# Designing a minibinder for a CobQ/CobB/MinD/ParA domain protein

The target is a CobQ/CobB/MinD/ParA nucleotide binding domain-containing protein from Chloroflexota.

Target sequence: MPAKFVMVQGTGSSVGKSVFVTALCRIFAQDGYRTAPFKSQNISLNAGVTPDGREMGRTQIVQAEAAGVASIVEMNPILLKPEADHRSQLVVMGRPAGNLASKAYASRRTRLWGTSTSALDTLSSQYDVVVEEGAGSPAEINLRKGAIVFMRSPST

Starting binder: MIDFRFRIQFEKLGEDLYVASVYITIEETGEELILKIFFPDPKEDLEEAYRLFAPVFKEFGSEEALERFKKRFKEFIQ

Structure prediction before any mutation:
């Protein structure tokens, strides 16, 4: 059975979406669901390393710990690490994938969509519940029978 | 103790695409979070939606909030 998707969105200011996703991961795990966090794309310098040596956002590592599961890179397949001069290092599936000017990321988003949907399909096959931190726009959400992700380029 | 207020909405977004949304207001700050579950068939998915939302209401809500969720869901599928 494919996983059920639970999405957390915020409607305004500095709501702690990541903290709430962490809480839900713990709650669902305590209720007997095999639970995984998911965020398709992170923009952050706050990165960690999975047990098999893949770099991903530290937030999803903490969320995996709350769910009582080992972190895997499919939980955050795309990480954009800001650098000086309006550039960022792109990390895909935990490995460096080049540097981009900030404007260039939007044009790369379509090519990376397949990576994120593959990662999500992997999680859907291995877990009962996937808790996703969403972007907050209904137009960015695309669903099919519990395994749908709508990708959006970060707007910073 | 943090107090939460719940508002519940059901919506058809397209053919075989439905969403149950629970708006959770943190009373102390007024900040709002939205918890969404997506499903293709509300009649078939009633029990699953209940199973996924029940622990949220148990942890952060009340029996009255859960009863309101069930009532709104049943109204939606009529």
């Amino acid at each position: 059975m494919p996983a059920k998707f639970v999405m957390v969105q915020g409607t305004g200011s500095s709501v702690g979406k990541s903290v709430f996703v962490t809480a839900l991961c713990r709650i669902f795990a305590q209720d007997g669901y095999r639970t995984a966090p998911f965020k398709s794309q992170n923009i952050s310098l706050n990165a960690g390393v999975t047990p098999d040596g893949r770099e991903m956002g530290r937030t999803q590592i903490v969320q995996a710990e709350a769910a009582g599961v080992a972190s895997i890179v499919e939980m955050n397949p795309i990480l954009l690490k800001p650098e000086a001069d309006h550039r960022s290092q792109l990390v895909v599936m935990g490995r460096p994938a080049g540097n981009l000017a900030s404007k260039a990321y939007a044009s790369r988003r379509t090519r990376l969509w397949g990576t994120s949907t593959s990662a999500l399909d992997t999680l859907s096959s291995q877990y009962d519940v996937v808790v996703e931190e969403g972007a907050g726009s209904p137009a960015e959400i695309n669903l099919r029978k519990g395994a749908i992700v709508f990708m959006r380029s970060p707007s910073t | 103790m943090i107090d939460f207020r719940f508002r519940i909405q059901f919506e058809k977004l397209g053919e075989d695409l439905y969403v149950a949304s629970v708006y959770i207001t943190i009373e102390e700050t007024g900040e709002e979070l939205i918890l969404k579950i997506f499903f293709p068939d509300p009649k078939e998915d009633l029990e699953e939606a209940y199973r996924l939302f029940a622990p949220v209401f148990k942890e952060f809500g009340s029996e009255e909030a859960l009863e309101r969720f069930k009532k709104r869901f049943k109204e939606f599928i009529q």

All structures here are computed models, so every binding outcome is a prediction rather than a measurement.

## Round 1: phenylalanine in place of Leu17, isoleucine in place of Glu59

How do these binder mutations change affinity for the target?

Prediction: They probably raise it, and both enter the running best. On the binder's first helix, Glu59 lies against target Ile27; isoleucine also reaches target Phe20, plausibly suiting this greasy surface better than a charge. On the second strand, Phe17 gives up leucine's contact with target Leu143 without finding a steady replacement.

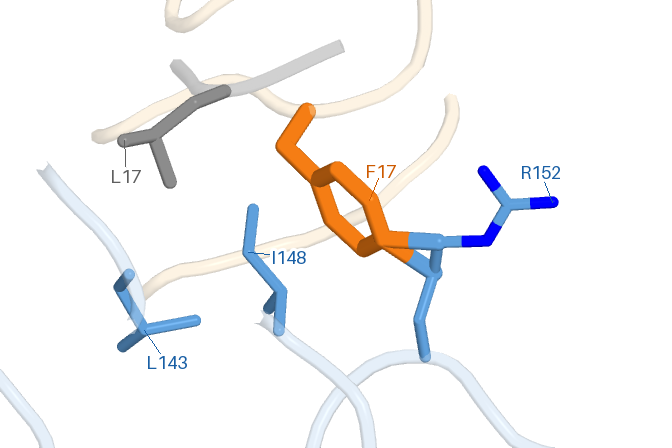
Phenylalanine (orange) in place of Leu17 (gray), with target Leu143, Ile148 and Arg152 (blue). Dashes in these pictures mark polar contacts in a single prediction; the description keeps to bonds found in a majority of the models.

## Round 2: arginine in place of Glu11, leucine in place of Lys36

Is this variant a weaker or stronger partner for the target?

Prediction: Weaker, it appears. Reversing the charge on the binder's first strand removes a salt bridge to target Arg144. On the third strand, Leu36 keeps the backbone bond to target Met7 and rests against it, but loses lysine's hydrogen bond to target Gln9 and salt bridge to target Glu140.

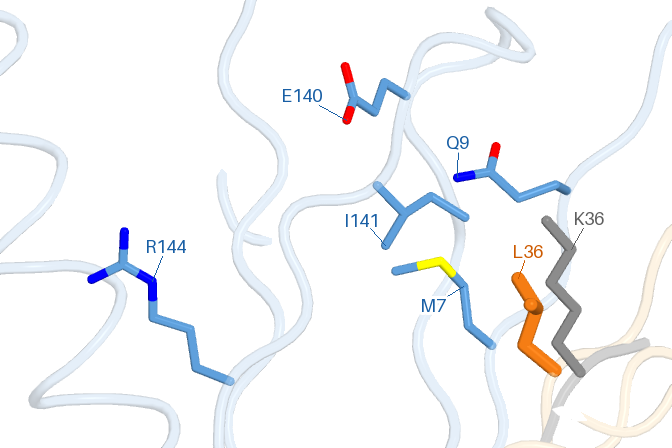
Leucine in place of Lys36, with target Met7, Gln9, Glu140 and Arg144.

## Round 3: isoleucine in place of Phe17, leucine in place of Glu48

Would dropping this pair mean missing a better binder?

Prediction: No, binding declines. Ile17 only grazes target Leu143, where phenylalanine had no steady partner. On the helix, Leu48 meets target Lys4 and Tyr33 but cannot keep glutamate's hydrogen bond to that tyrosine, a possible cost.

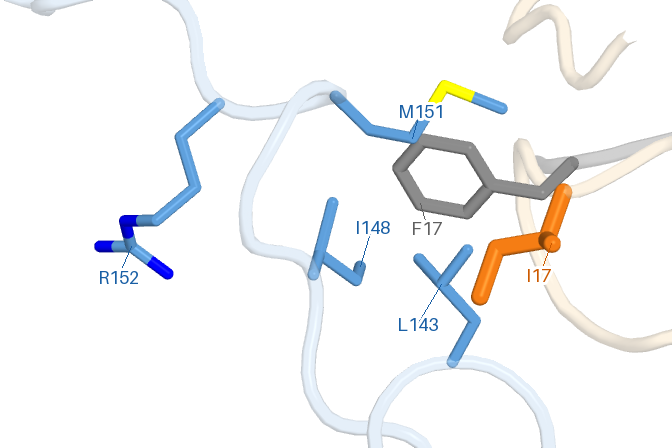
Isoleucine in place of Phe17, with target Leu143, Ile148, Met151 and Arg152.

## Round 4: valine in place of Ile37, isoleucine in place of Val56

Is binding to the target enhanced by this variant?

Prediction: Yes, enhanced, and it becomes the running best. Strand position 37 still touches target Val6, and helix position 56 still touches target Phe20. One side chain shrinks while the other grows, but unchanged contacts leave the gain unexplained.

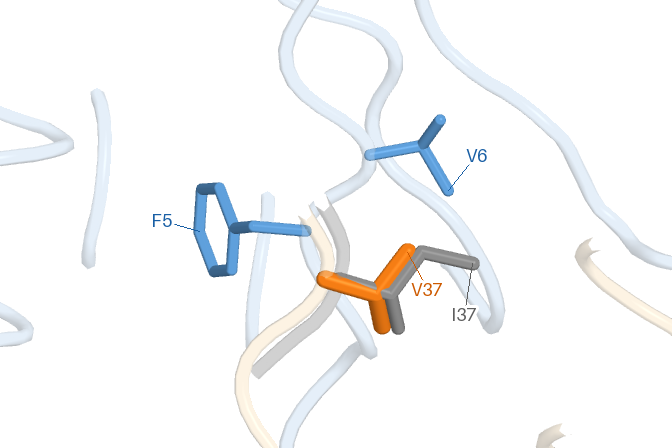
Valine in place of Ile37, with target Phe5 and Val6.

## Round 5: valine in place of Leu35, serine in place of Lys36

Any binding penalty from these two mutations?

Prediction: None; they bring a bonus and are carried forward. Val35 retains leucine's contact with target Phe20. Ser36 keeps only the backbone bond to target Met7, shedding lysine's links to target Gln9 and Glu140 but also its positive charge near target Arg144. Relieving that repulsion may help, as may valine's known preference for strands. Binder Glu31 also gains a hydrogen bond to target Ser14.

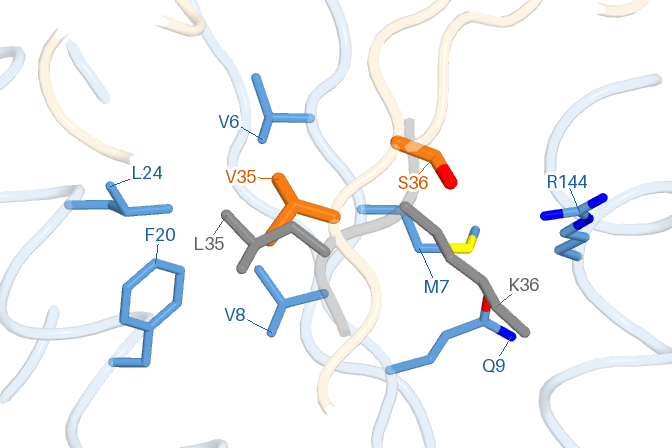
Serine in place of Lys36 and valine in place of Leu35, with target Met7, Gln9, Phe20 and Arg144.

## Round 6: isoleucine in place of Phe17, asparagine in place of Leu52

Does this pair make the binder stickier to the target?

Prediction: No, far less sticky. Helix residue Leu52 nestles among target Lys4, Phe28 and Tyr33, whereas polar asparagine keeps only the lysine. Abandoning both aromatic rings is a likely cost. Ile17 also shifts, keeping target Ile148 but trading target Met151 and Arg152 for Lys145 and Val149.

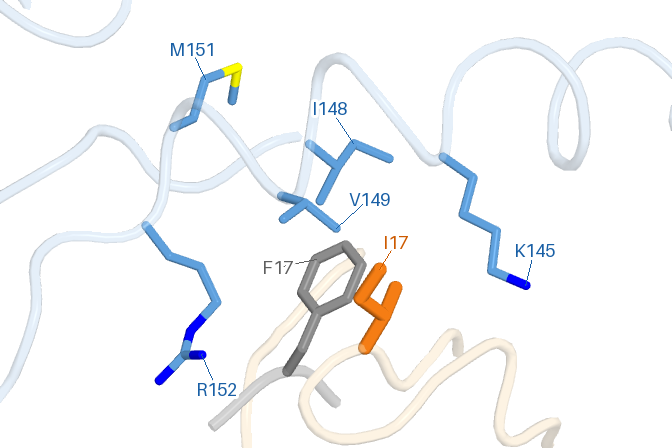
Isoleucine in place of Phe17, with target Lys145, Ile148, Val149, Met151 and Arg152.

## Round 7: phenylalanine in place of Leu13, valine in place of Ile59

What does this combination do to affinity?

Prediction: It probably lowers it. One carbon smaller than isoleucine, Val59 only brushes target Phe20 and Ile27, suggesting that reach matters here. On the first strand, Phe13 swaps target Ile148 for Leu143, and binder Phe17 loses that isoleucine too.

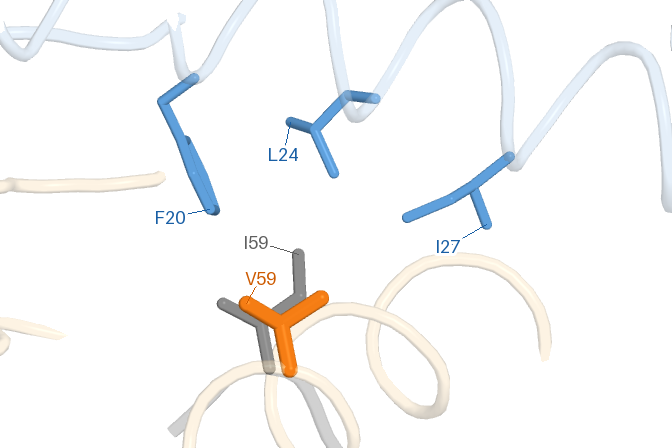
Valine in place of Ile59, with target Phe20, Leu24 and Ile27.

## Round 8: tyrosine in place of Asp45, isoleucine in place of Phe60

Is the resulting binder a weaker or stronger partner?

Prediction: Weaker, it appears. Both ends of the helix's binding face give something up. Tyr45 forfeits aspartate's salt bridge to target Lys4 and finds no steady partner, while Ile60 scarcely reaches target Phe20, which the larger ring presses against.

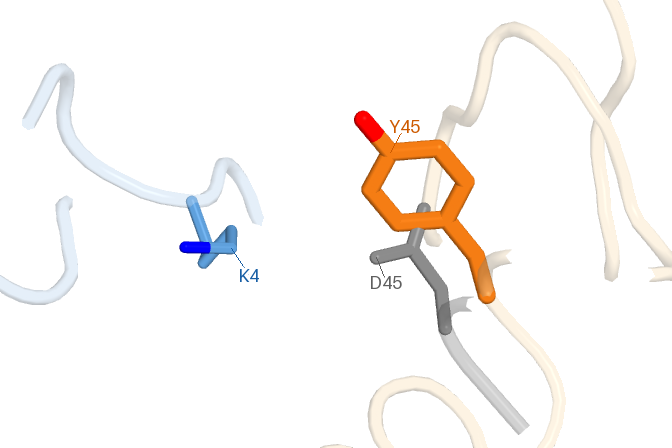
Tyrosine in place of Asp45, with target Lys4.

## Round 9: alanine in place of both Glu11 and Leu52

Would skipping this variant mean missing a better binder?

Prediction: No, binding declines sharply. Position 11 has no steady target contact before or after. Ala52 loses target Lys4 and Tyr33 and only skims target Phe28, and the binder shifts on the target. Together with round 6, this suggests that Leu52 is a hydrophobic anchor.

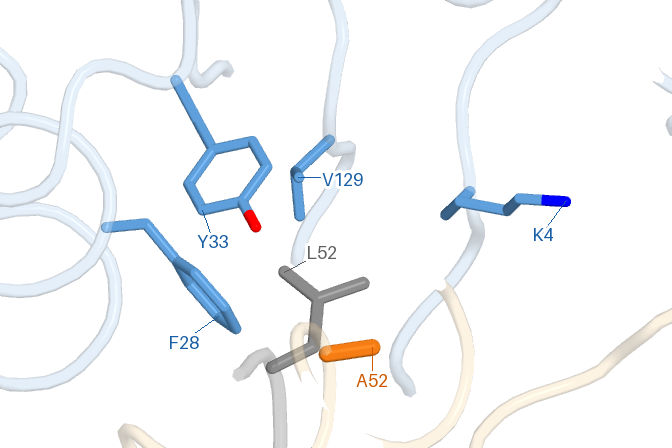
Alanine in place of Leu52, with target Lys4, Phe28, Tyr33 and Val129.

## Round 10: methionine in place of Ile34, glutamate in place of Phe60

Do these mutations enhance binding?

Prediction: No, it is greatly diminished. Met34 preserves isoleucine's backbone bond and side-chain contact with target Gln9. Glu60 hardly meets target Phe20, and exchanging an aromatic partner for a charge seems the likelier cause, although the mutations are not tested separately.

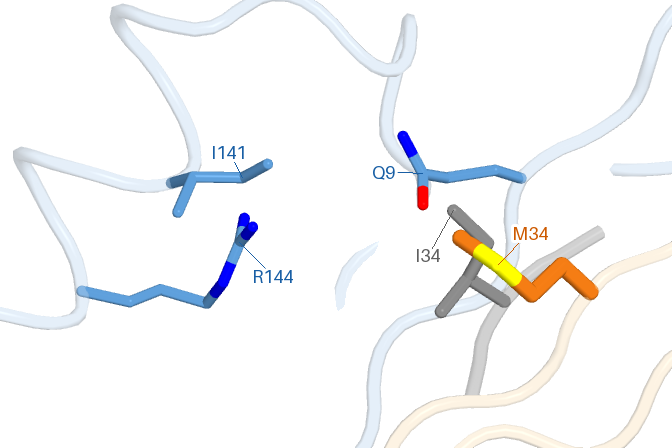
Methionine in place of Ile34, with target Gln9, Ile141 and Arg144.

## Round 11: isoleucine in place of Leu33, tyrosine in place of Glu48

Is there a binding penalty from this pair?

Prediction: Yes, a penalty. From the third strand, Leu33 spans target Val8, Val15 and Phe20; isoleucine, branching closer to the backbone, keeps only the last. Tyr48 stays against target Lys4 but loses glutamate's hydrogen bond to target Tyr33, as leucine did in round 3.

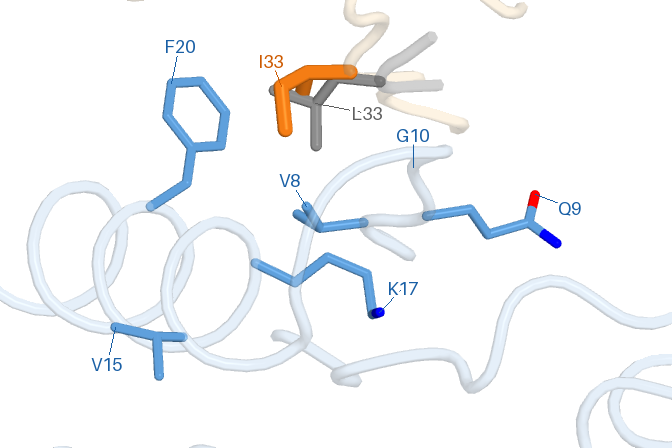
Isoleucine in place of Leu33, with target Val8, Val15, Lys17 and Phe20.

## Round 12: glutamate in place of Ile34, asparagine in place of Asp45

Is the binder stickier with these mutations?

Prediction: No, less sticky. Asn45 reduces the salt bridge with target Lys4 to a neutral hydrogen bond, which may hold less well. Glu34 keeps the contacts with target Gln9, though, like methionine, it lacks isoleucine's strand-favoring branch.

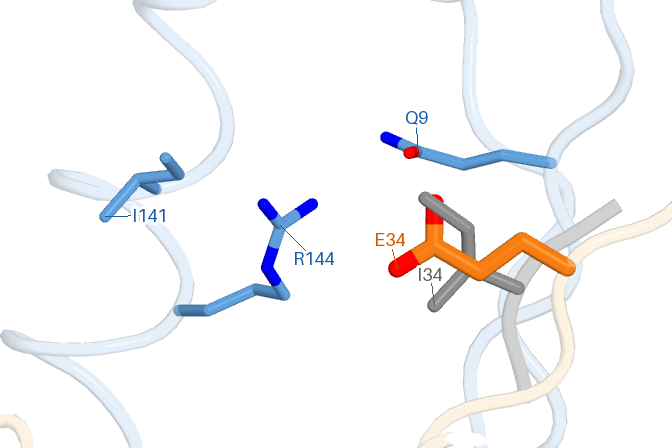
Glutamate in place of Ile34, with target Gln9, Ile141 and Arg144.

## Round 13: phenylalanine in place of Leu33, glutamate in place of Ile59

How does this pair change affinity?

Prediction: It probably lowers it. Phe33 stays on target Phe20 but leaves target Val8 and Val15 for Gly16 and Lys17. Glu59 keeps target Ile27 and loses target Phe20, undoing a gain from round 1. Both mutations appear to sacrifice hydrophobic fit.

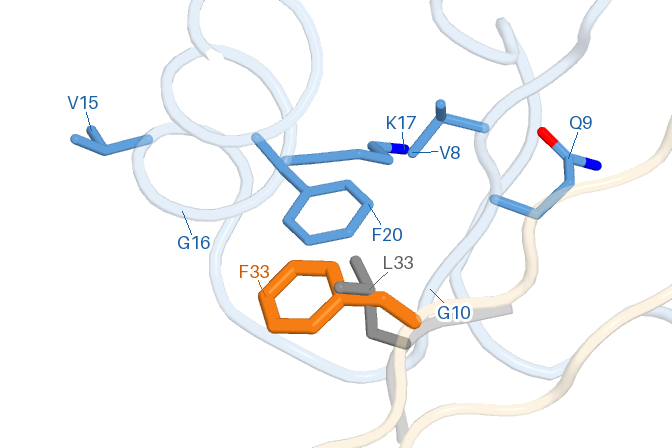
Phenylalanine in place of Leu33, with target Val8, Val15, Gly16, Lys17 and Phe20.

## Round 14: isoleucine in place of Val37, tyrosine in place of Arg51

Does this make a weaker or stronger partner?

Prediction: Weaker, it appears. Ile37 touches target Val6 just as valine does, and helix position 51 only grazes target Tyr33 either way. These contacts explain little, though binder Glu48 stops resting against that tyrosine. The result agrees with round 4 in hinting that valine suits position 37.

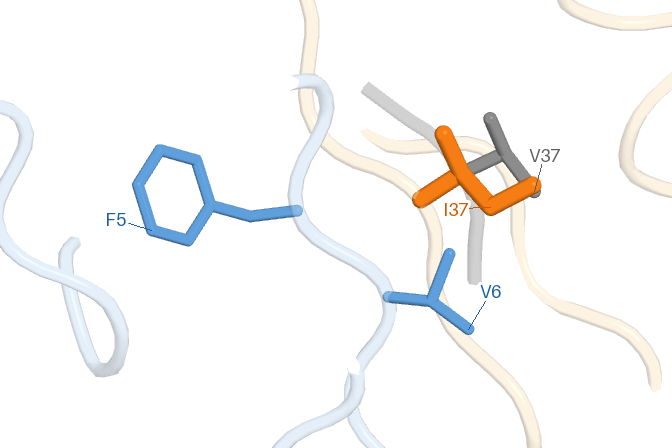
Isoleucine in place of Val37, with target Phe5 and Val6.

## Round 15: lysine in place of Ser36, serine in place of Gln78

Would discarding this variant mean missing a better binder?

Prediction: No, binding declines. Lys36 regains its links to target Gln9 and Glu140, but again brings positive charge near target Arg144. Position 78, at the binder's tail, has no steady target contact either way, so suspicion falls on the lysine.

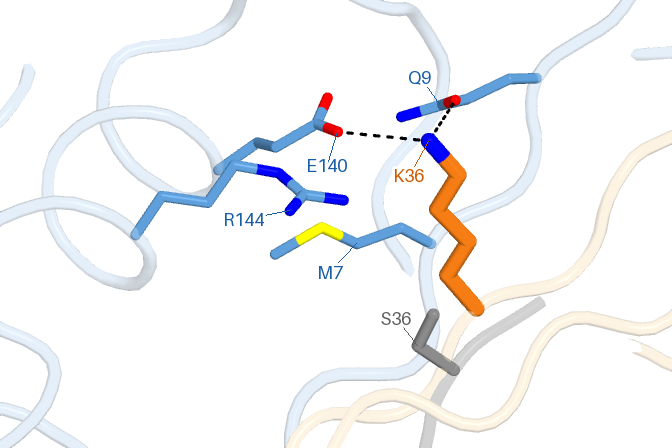
Lysine in place of Ser36, with target Met7, Gln9, Glu140 and Arg144.

## Round 16: lysine in place of Ser36, alanine in place of Pro55

Is binding enhanced in this variant?

Prediction: No, diminished. On the helix, Ala55 keeps target Phe28 but loses proline's contact with target Ile27. Lys36 bonds to target Gln9, this time without the salt bridge or nearby like charge. With leucine also faring poorly in round 2, position 36 may simply prefer a small residue.

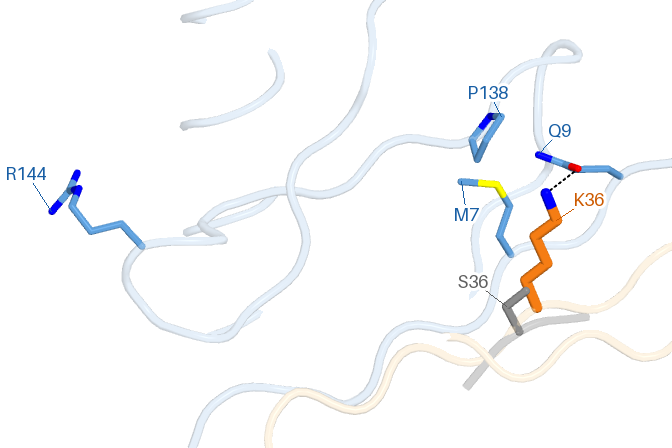
Lysine in place of Ser36, with target Met7, Gln9, Pro138 and Arg144.

## Round 17: isoleucine in place of Leu13, aspartate in place of Glu31

Any binding penalty from these conservative mutations?

Prediction: Yes, a penalty. Ile13 loses leucine's contact with target Ile148. On the third strand, Asp31 still touches target Val15 but drops glutamate's hydrogen bond to target Ser14, perhaps because it is shorter. Similar chemistry does not guarantee similar reach.

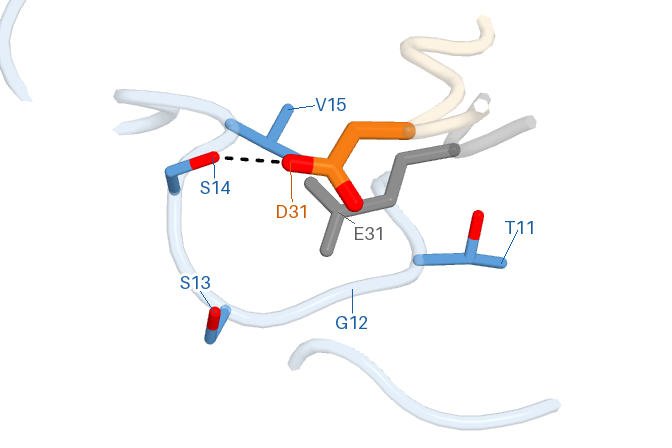
Aspartate in place of Glu31, with target Ser13, Ser14 and Val15.

## Round 18: methionine in place of Glu32, phenylalanine in place of Leu52

Does this pair make the binder stickier?

Prediction: No, less sticky. Strand residue Met32 keeps the backbone bonds to target Thr11 but loses the side-chain contact. Phe52 retains leucine's partners and adds target Val129, yet binder Glu48 and Ile56 stop resting on target Tyr33 and Phe20, respectively. The larger ring may crowd the helix.

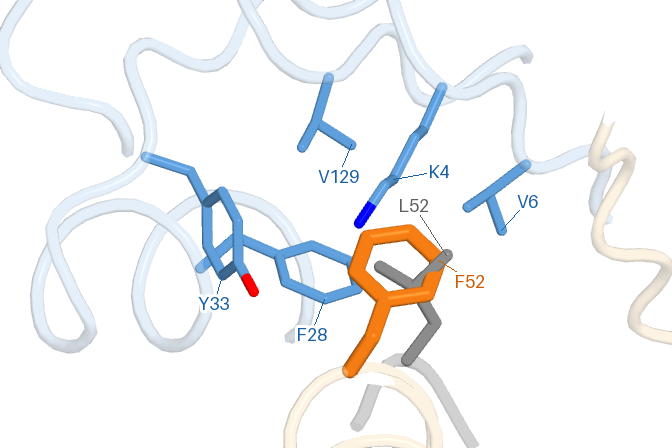
Phenylalanine in place of Leu52, with target Lys4, Phe28, Tyr33 and Val129.

## Round 19: proline in place of Phe38, leucine in place of Pro55

How do these mutations change affinity for the target?

Prediction: They probably raise it, and both join the running best. Leu55 keeps target Ile27 and Phe28 and adds target Asp31 and Tyr33, while binder Arg51 gains a salt bridge to that aspartate. On the third strand, Pro38 still touches target Phe5 but gives up the backbone bond to it, along with target Met7, Ile148 and Met151. Better helix packing plausibly outweighs those losses, though neither mutation is tested alone.

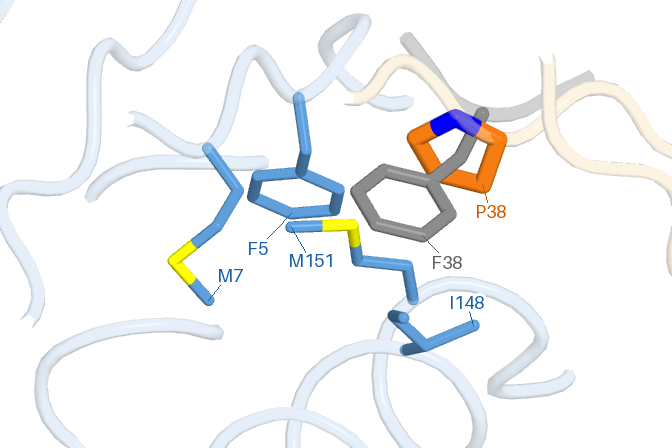
Proline in place of Phe38, with target Phe5, Met7, Ile148 and Met151.

## The final design

The overall best combines the mutations from rounds 1, 4, 5 and 19. It is predicted to bind far better than the starting binder, with a confidently modeled interface.

Final binder: MIDFRFRIQFEKLGEDFYVASVYITIEETGEELIVSVPFPDPKEDLEEAYRLFALIFKIFGSEEALERFKKRFKEFIQ

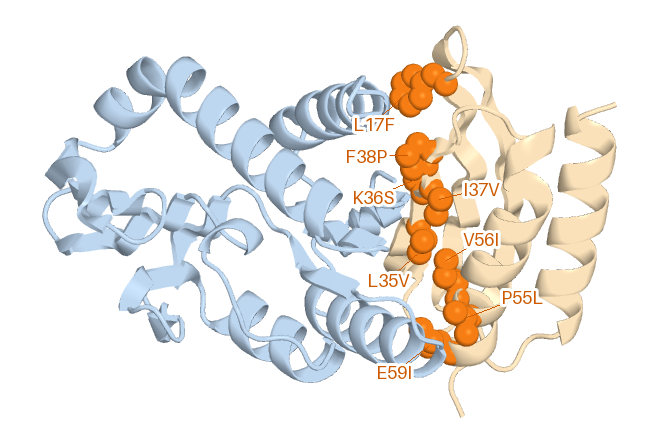
The final complex, with the target pale blue, the binder pale orange and side chains that differ from the start as orange spheres.

## What does this target want from a binder?

The predictions favor a strand paired with the target's own, through backbone bonds from binder positions 32, 34 and 36 to target Thr11, Gln9 and Met7. Along it, they prefer leucine at 33, isoleucine at 34, small serine at 36 and compact valines at 35 and 37. Off that strand, binder Phe17 meets target Ile148.

They also favor a helix covering target Phe20, Ile27, Phe28 and Tyr33 with hydrophobic side chains: Leu52, Leu55, Ile56, Ile59 and Phe60. Charged binder residues belong at the rim, with Asp45 facing target Lys4, Glu48 facing target Tyr33 and Arg51 facing target Asp31.

The predictions most strongly discourage a small or polar residue at 52 and glutamate at 60. They also disfavor long side chains at 36, smaller residues at 55 or 59, and removing the acids at 45 and 48. Because mutations come in pairs, each single-position preference remains an inference.